# Side-chain substitutions in a minibinder against a phosphoribosyltransferase domain-containing protein

The target was a phosphoribosyltransferase domain-containing protein from Halomonadaceae.

Target sequence: MQGKGGRWFAWLDRALVRTMPGYCSFCLAGAGDRPWCEKCLAGLPWHVSGCPVCSEPRPASVPSHMVCGHCLKRRPNFDQSWVPFLYEDEIAQLIQRFKFHADRRAGQILLQLMVHAFEMHNGPGEVQAIVTADLHSKRARERGFDQTRWLGQQLARTLDIPLHRAFRRRQTPTQRGLSRSARQRNVRHVYHVTSSLPARVWLLDDVMTTGATLDALSRACREQGAEHVVAGAIARTSAGRVI

Starting binder sequence: MTEKDLLILLVRLYRLARKIEYNGPTPELVEEFRRLKEEAERAADEMAREIGETDFVRQARDAIREIDEMLR

Structure prediction before any mutation:
Amino acid sequence: MQGKGGRWFAWLDRALVRTMPGYCSFCLAGAGDRPWCEKCLAGLPWHVSGCPVCSEPRPASVPSHMVCGHCLKRRPNFDQSWVPFLYEDEIAQLIQRFKFHADRRAGQILLQLMVHAFEMHNGPGEVQAIVTADLHSKRARERGFDQTRWLGQQLARTLDIPLHRAFRRRQTPTQRGLSRSARQRNVRHVYHVTSSLPARVWLLDDVMTTGATLDALSRACREQGAEHVVAGAIARTSAGRVI
Amino acid sequence: MTEKDLLILLVRLYRLARKIEYNGPTPELVEEFRRLKEEAERAADEMAREIGETDFVRQARDAIREIDEMLR
């Protein structure tokens, strides 16, 4: 349905919240205290079947314990992943509003959905801290708002656990002179964490495509004491090949 | 005419459009939509006369047009 994803709908949702809250942000039916009605919540693109390591989507007929071919070939540095949604439909639209239009209403809806999913599905299990990667893009710096950090801060506050930040290493002039092969090897050390981490951590990104970002972040976390690393995102792309 | 009043009309119009999309058009639903759309348009025009062509009025008119286009 094309009408729900347009700029006009986002405007209407925001205007309603300011003036008379209590409407579902997906269909504008009555919703009470939540930003959704039960019908729309149930109809969201929930991620119900995926690789236990990287959450790559797959048919429900595949046994739940079976690791995907990519993870069998090259095991990532995270032990498992928890990603409640597929990057589709309403979820993709909310993420786009939040990430590219600084739509704080969309961010609040995503936060509440993540909390709801955590309560219903035991989340990433027992974790002692959240870790986010800061300074993701030039666009985030230009807008003066880091969406993933904001979400991580809100989730950490809600769960009453600490938030740690991973920092991106700057590319130096010496690194710019490196060959393609040397630069590719250096990408694996793209993040560093400056604080000691507890044993069980939850890494957070907005969208998991191939898992490469979360894999690099996991390596940095293990260097600082993490023993159990759960890779997390709001949404997983189906197959990671069509973004 | 207040902003709240116009927003209520937009909600009603959107939900009627959704109902038509889901259940299919009937003469009764199509006529109800036409009447409600005209009511929303008149409300936006009245607001424009009272407070001018504000961003709110422009956005409301855009919403009316886009909701109508859902039924094409």

All structures and effects on binding described here were computed rather than measured.

## Trial 1: R18→M

R18, on the binder's first helix, sat near the like charge of target K4. Introduced into the binder, R18→M improved predicted affinity and became the baseline. The pose shifted, and the methionine lay against target Q96, R97 and H101, while binder R15 found hydrogen bonds to the backbone of target S25 and F26. An uncharged side chain probably suited these basic surroundings better.

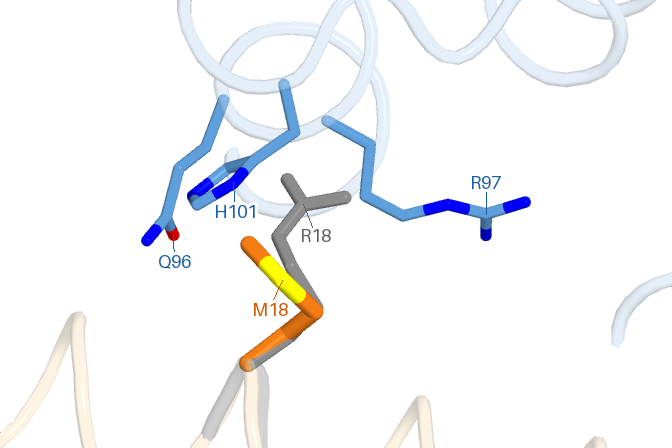
R18→M with the old binder superposed on the new pose, showing the old side chain in gray, the new in orange, and target Q96, R97 and H101 in blue. In every panel, a dashed line is a polar contact in that particular model; some don't hold up in repeat predictions, and the text doesn't count them.

## Trial 2: R15→Q

Besides making those backbone hydrogen bonds, R15 on helix 1 rested against target F26. With R15→Q, the binder was predicted to outperform the baseline by a wide margin, and the substitution was kept. Glutamine retained only the bond to the target F26 backbone, but binder K4 gained contact with target T19, and binder M70 with target W8 and F9. The shorter, neutral residue may have let the whole binder settle more favorably.

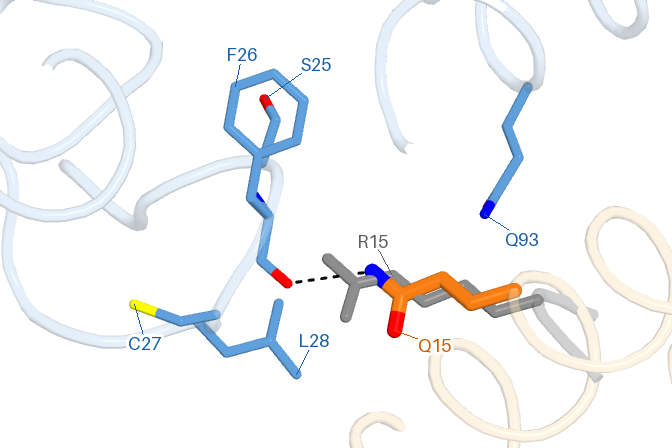
R15→Q beside target S25, F26, C27, L28 and Q93.

## Trial 3: L7→I and E66→V

Binder L7, on helix 1, touched target A15, L16 and T19; binder E66, on helix 3, touched target W8. Following L7→I and E66→V, predicted affinity decreased sharply, so the baseline stood. The isoleucine traded target T19 for W11 and L12, and the valine stayed on target W8. Both new residues are β-branched and less comfortable in a helix, a plausible cost, although their effects could not be separated.

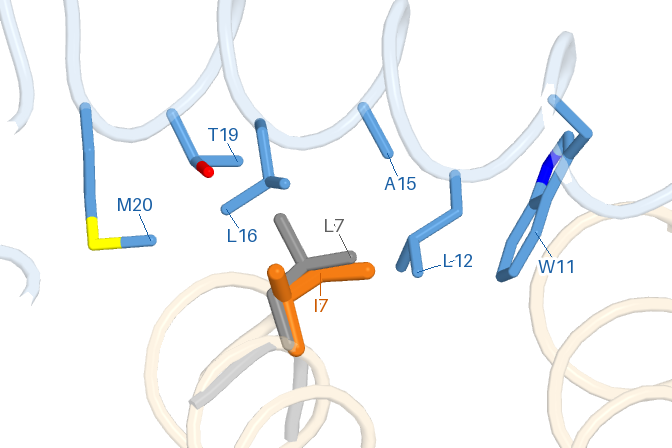
L7→I among target W11, L12, A15, L16, T19 and M20.

## Trial 4: I8→V

I8 on helix 1 lay against target M20 and L28. With I8→V in place, the binder was predicted to bind much as before, and the baseline kept its isoleucine. Valine reached the same partners, suggesting that the extra carbon contributed little.

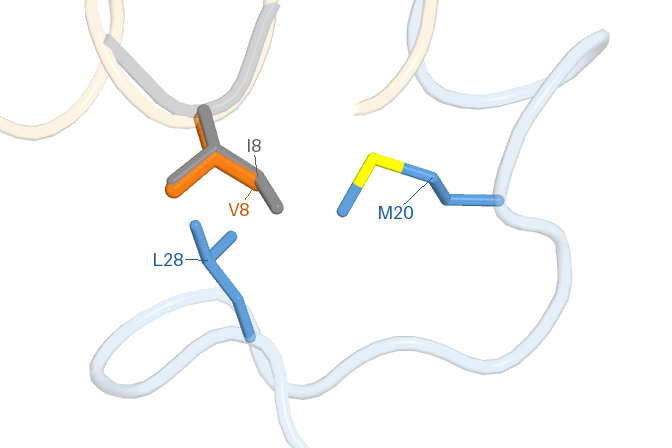
I8→V next to target M20 and L28.

## Trial 5: V11→I and A60→V

Binder V11, on helix 1, contacted target L16 and L28, while A60 on helix 3 only grazed target W11. Together, V11→I and A60→V severely compromised predicted affinity, and neither was kept. The isoleucine added target M20 and the valine engaged target W11, but binder L10 lost target L12. Extra bulk at either site may have disturbed the neighboring packing.

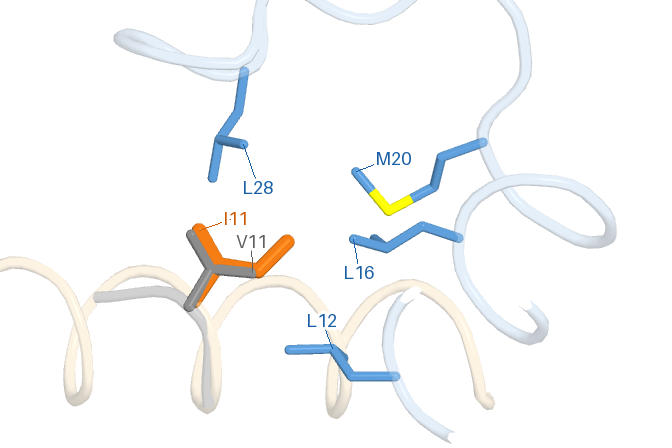
V11→I with target L12, L16, M20 and L28.

## Trial 6: A60→P

This trial changed only binder A60, at the fringe of target W11. Carrying A60→P, the binder underperformed the baseline in the prediction and was set aside. Both the proline and binder L7 gained contact with target W11, and binder E66 hydrogen-bonded to target W8. Those gains did not explain the decline; helix 3 may simply have preferred alanine, a strong helix former, at this point.

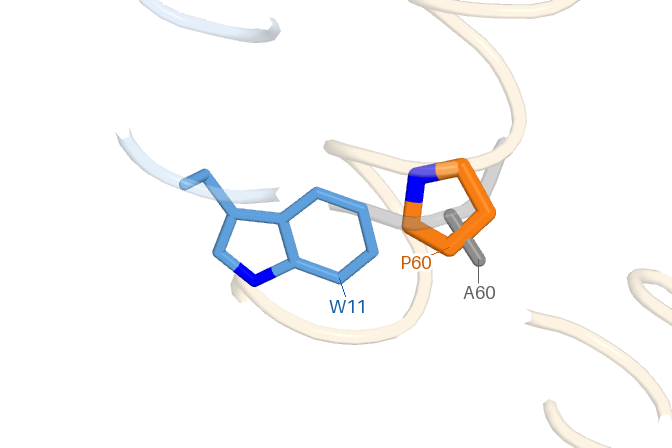
A60→P beside target W11.

## Trial 7: Y14→W and A60→G

Y14 on helix 1 touched target W8, F9 and R97 and hydrogen-bonded to target R97 and D103; binder A60 skimmed target W11. Computed affinity decreased after Y14→W and A60→G, leaving the baseline unchanged. Tryptophan reached target H101 but lost the bond to R97, and binder M70 came away from target W8 and F9. Glycine remained marginal to the interface. The larger ring, a more flexible helix 3, or both could have been responsible.

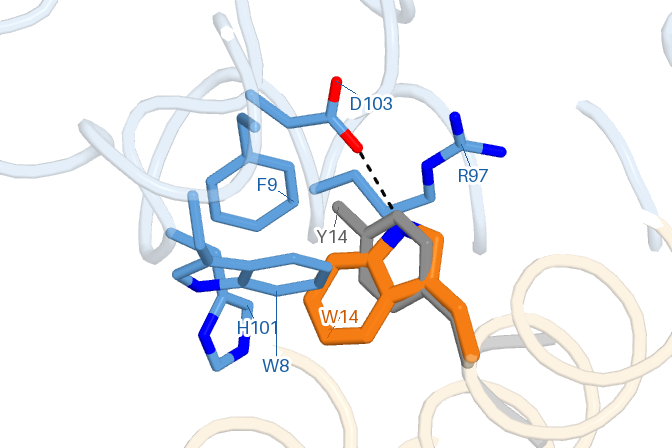
Y14→W amid target W8, F9, R97, H101 and D103.

## Trial 8: E21→N and A63→L

E21 on helix 1 leaned on target H101 and hydrogen-bonded to it, and A63 on helix 3 touched target W8. With E21→N and A63→L, the binder was predicted to bind more loosely, and the pair was dropped. Asparagine made no lasting contact. Leucine spread across target W8, F9, W11 and L12, while binder L10 lost target L12 and binder Y14 and I67 lost target W8. The cost could have come from the asparagine or from leucine crowding its neighbors.

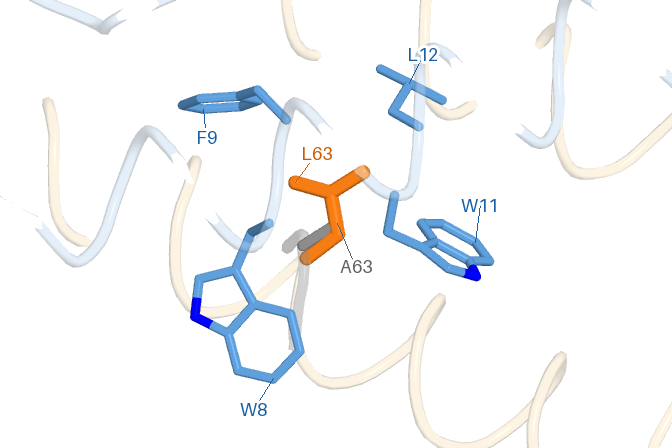
A63→L facing target W8, F9, W11 and L12.

## Trial 9: N23→Q

N23 on helix 1 had no persistent contact with the target. Introducing N23→Q conserved predicted affinity, and the baseline was retained. Glutamine found no stable partner either, as one might expect of a conservative substitution away from the interface.

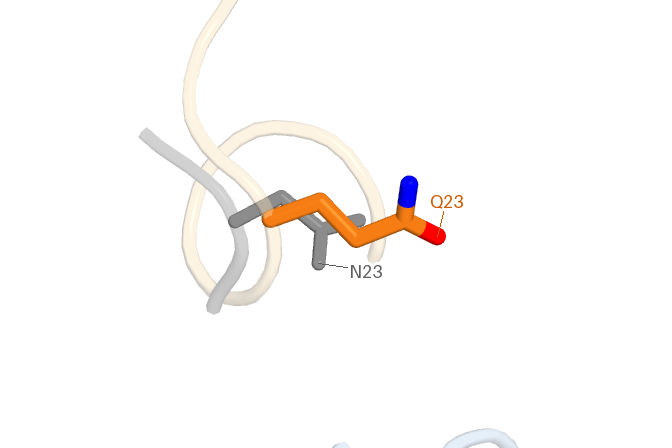
N23→Q, with no target residue near enough to be drawn.

## Trial 10: A63→P

Binder A63 still rested on target W8. The A63→P variant was predicted to perform like the baseline and was not taken forward. Proline kept that contact, and binder L7 and A60 picked up target W11. The contacts did not reveal why helix 3 tolerated proline here better than at position 60.

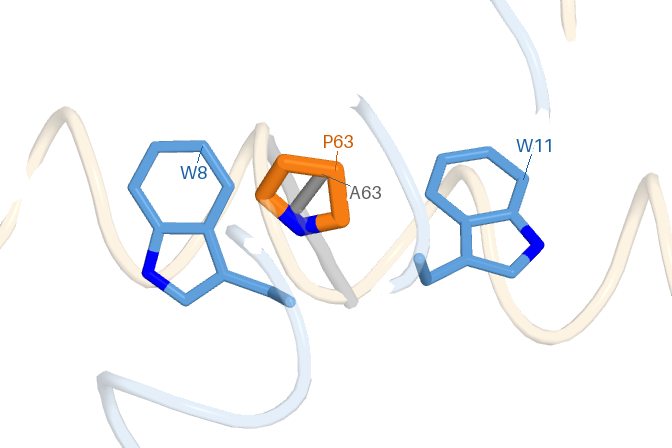
A63→P alongside target W8 and W11.

## Trial 11: E21→L

The substitution E21→L replaced the binder carboxylate that hydrogen-bonded to target H101. Relative to the baseline, modelled affinity was maintained, and glutamate stayed. Leucine scarcely reached target H101, and binder Y22 lost target Y87 and A92. Meanwhile, binder R12 met target L28 and the backbone of binder Q15 bonded to target Q93. Either these gains compensated, or the glutamate's hydrogen bond was worth little.

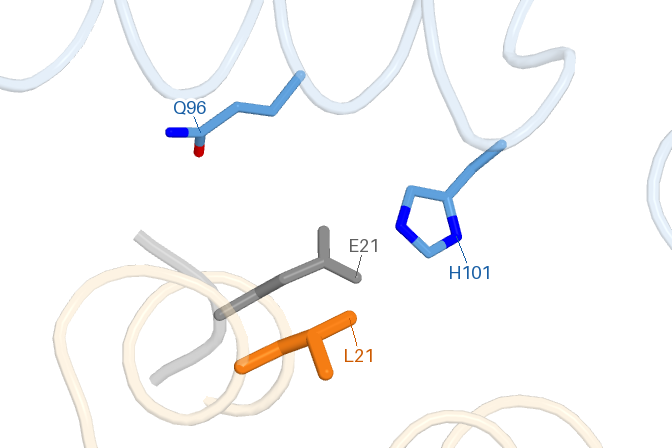
E21→L near target Q96 and H101.

## Trial 12: M18→F

At this stage, binder M18 lay against target Q93, R97 and H101. With M18→F, the binder was expected to bind about as tightly as before, so methionine remained. The ring kept those partners and added target F9, while binder M70 lost that same residue and binder Y14 lost its bond to target D103. The site appeared to accept either sizeable nonpolar side chain.

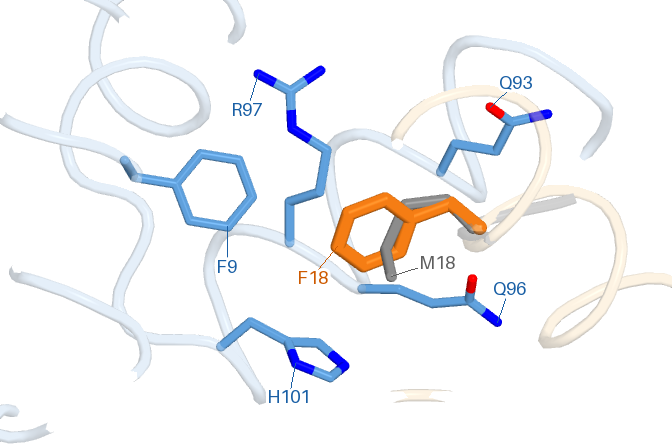
M18→F with target F9, Q93, Q96, R97 and H101.

## Trial 13: Y14→R and A63→L

Binder Y14 sat against target W8, F9 and R97, bonding to R97 and D103, and binder A63 touched only target W8. Introduced together, Y14→R and A63→L improved predicted affinity, and both entered the baseline.

Arginine formed salt bridges with target D13 and D103 and lay along target F9, L12 and R97, despite the last one's like charge. Leucine again covered target W8, F9, W11 and L12. The same leucine had been part of an unfavorable pair in trial 8, so it may have fitted better beside a flexible arginine than beside tyrosine. That trial also changed binder E21, however, and neither of the present substitutions was tested alone.

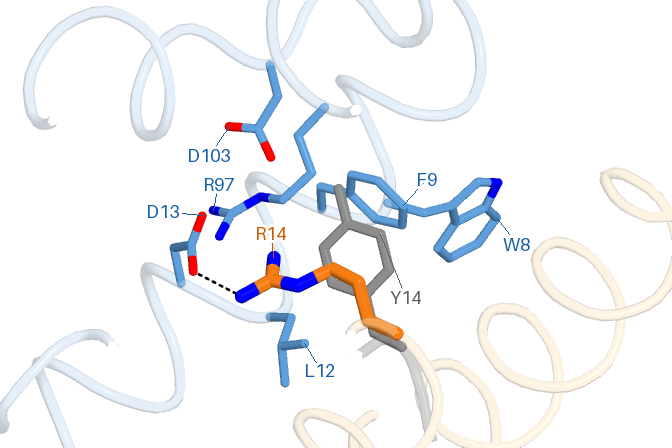
Y14→R surrounded by target W8, F9, L12, D13, R97 and D103.

## Trial 14: L7→F and L63→F

Binder L7 contacted target A15, L16 and T19, and binder L63 contacted target W8, F9, W11 and L12. Following L7→F and L63→F, predicted affinity fell far below the baseline, and both leucines stayed. The ring at position 7 added target L12 and M20, whereas that at 63 lost target F9; binder E21 also parted from target Q96. One or both rigid rings probably fitted poorly against the target helix.

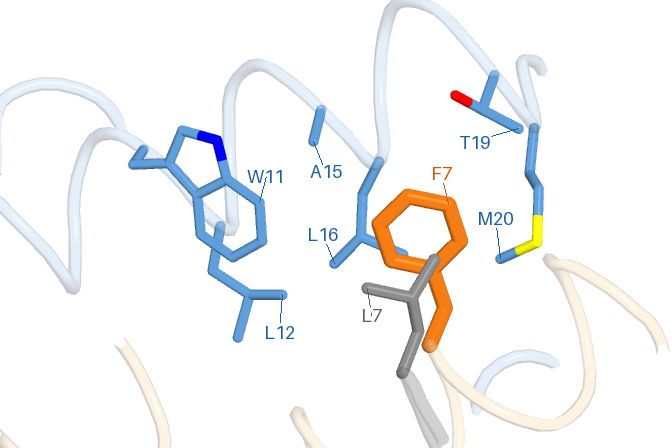
L7→F against target W11, L12, A15, L16, T19 and M20.

## Trial 15: L10→V

L10 on helix 1 nestled against target W11 and L12. With L10→V, the binder was predicted to underperform the baseline badly, and the substitution was discarded. Valine held target L12 but no longer reached W11. Farther along, binder E21 lost target Q96 and binder Y22 lost packing against target Y87. Leucine's reach seemed to help seat the whole helix.

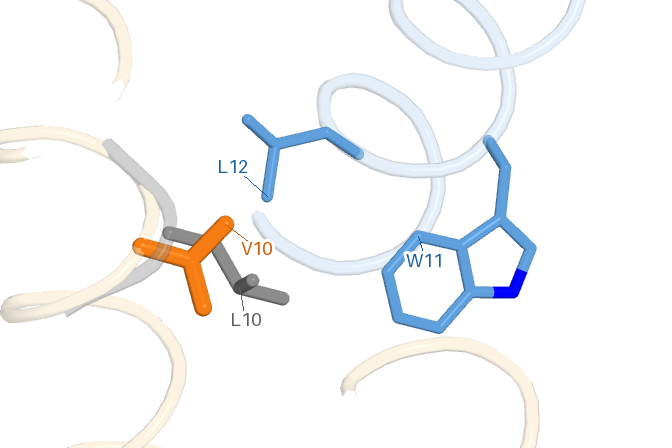
L10→V beside target W11 and L12.

## Trial 16: M70→E

M70, near the end of helix 3, touched target G5, F9 and H101. Once M70→E was introduced, the binder was predicted to bind much more loosely, so the baseline held. Glutamate lay instead against target K4 and W8, forming a salt bridge with the lysine. Binder R14 lost its salt bridge to target D103, and binder M18 lost target H101. The new ion pair apparently could not repay the loss of nonpolar packing and of an existing bridge.

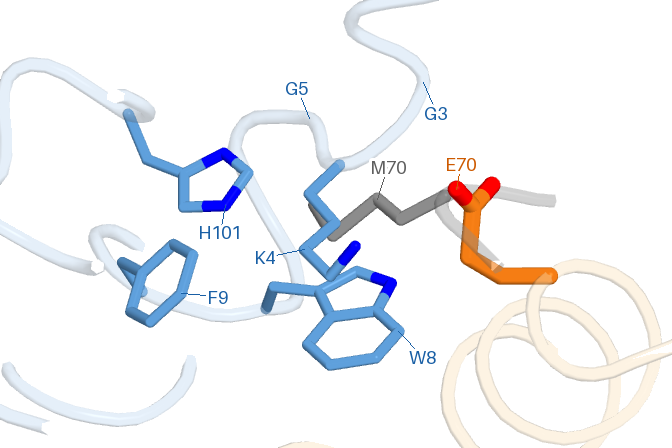
M70→E among target G3, K4, G5, W8, F9 and H101.

## Trial 17: L63→I

Binder L63 spanned target W8, F9, W11 and L12. The substitution L63→I greatly compromised computed affinity and was not adopted. Isoleucine kept the tryptophans but lost target F9 and L12. Despite some gains elsewhere, binder L7 also lost target L16, and binder L10 lost target W11. With arginine at binder position 14, moving the branch closer to the backbone likely upset packing shared between the helices.

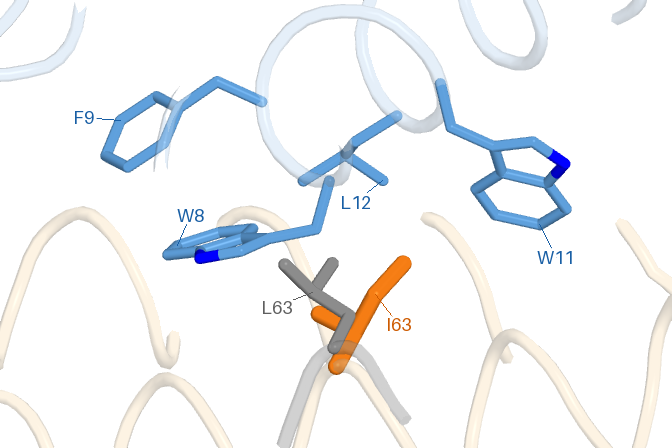
L63→I with target W8, F9, W11 and L12.

## The design carrying Y14→R, R15→Q, R18→M and A63→L

The best design overall was the baseline from trial 13, predicted to bind far better than the starting binder, with a confidently modelled interface.

Final binder sequence: MTEKDLLILLVRLRQLAMKIEYNGPTPELVEEFRRLKEEAERAADEMAREIGETDFVRQARDLIREIDEMLR

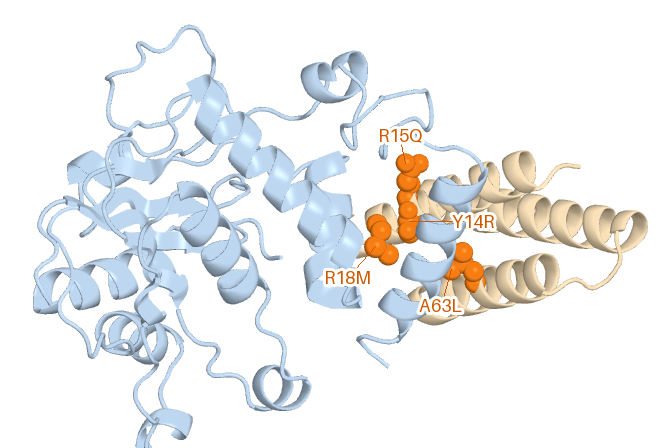
The final complex, with the target in pale blue, the binder in pale orange, and the side chains from Y14→R, R15→Q, R18→M and A63→L as orange spheres.

## What the predictions favored

The predictions favored closely fitted aliphatic side chains against the target's helical face of W8, F9, W11, L12 and L16. Binder L7, L10, V11, L63 and M70 carried much of this packing, with single substitutions giving the clearest support for leucine at 10, leucine over isoleucine at 63, and methionine over glutamate at 70.

Around that core, they favored a sizeable nonpolar residue at binder position 18, against target R97 and H101, and glutamine at 15, bonding to the target F26 backbone. Arginine at 14, bridging target D13 and D103, was favored in combination with leucine at 63. Binder positions 8, 21 and 23 tolerated valine, leucine and glutamine, respectively.

The predictions argued against arginine at binder positions 15 and 18, β-branching at 10 and 63, negative charge at 70, and proline at 60. Other replacements for binder A60, changes to L7 or V11, and larger rings at 14 or 63 also looked unfavorable, though only in pairs. Added contacts alone were a poor guide to predicted affinity, since a side chain that touched more of the target often came with losses for its neighbors.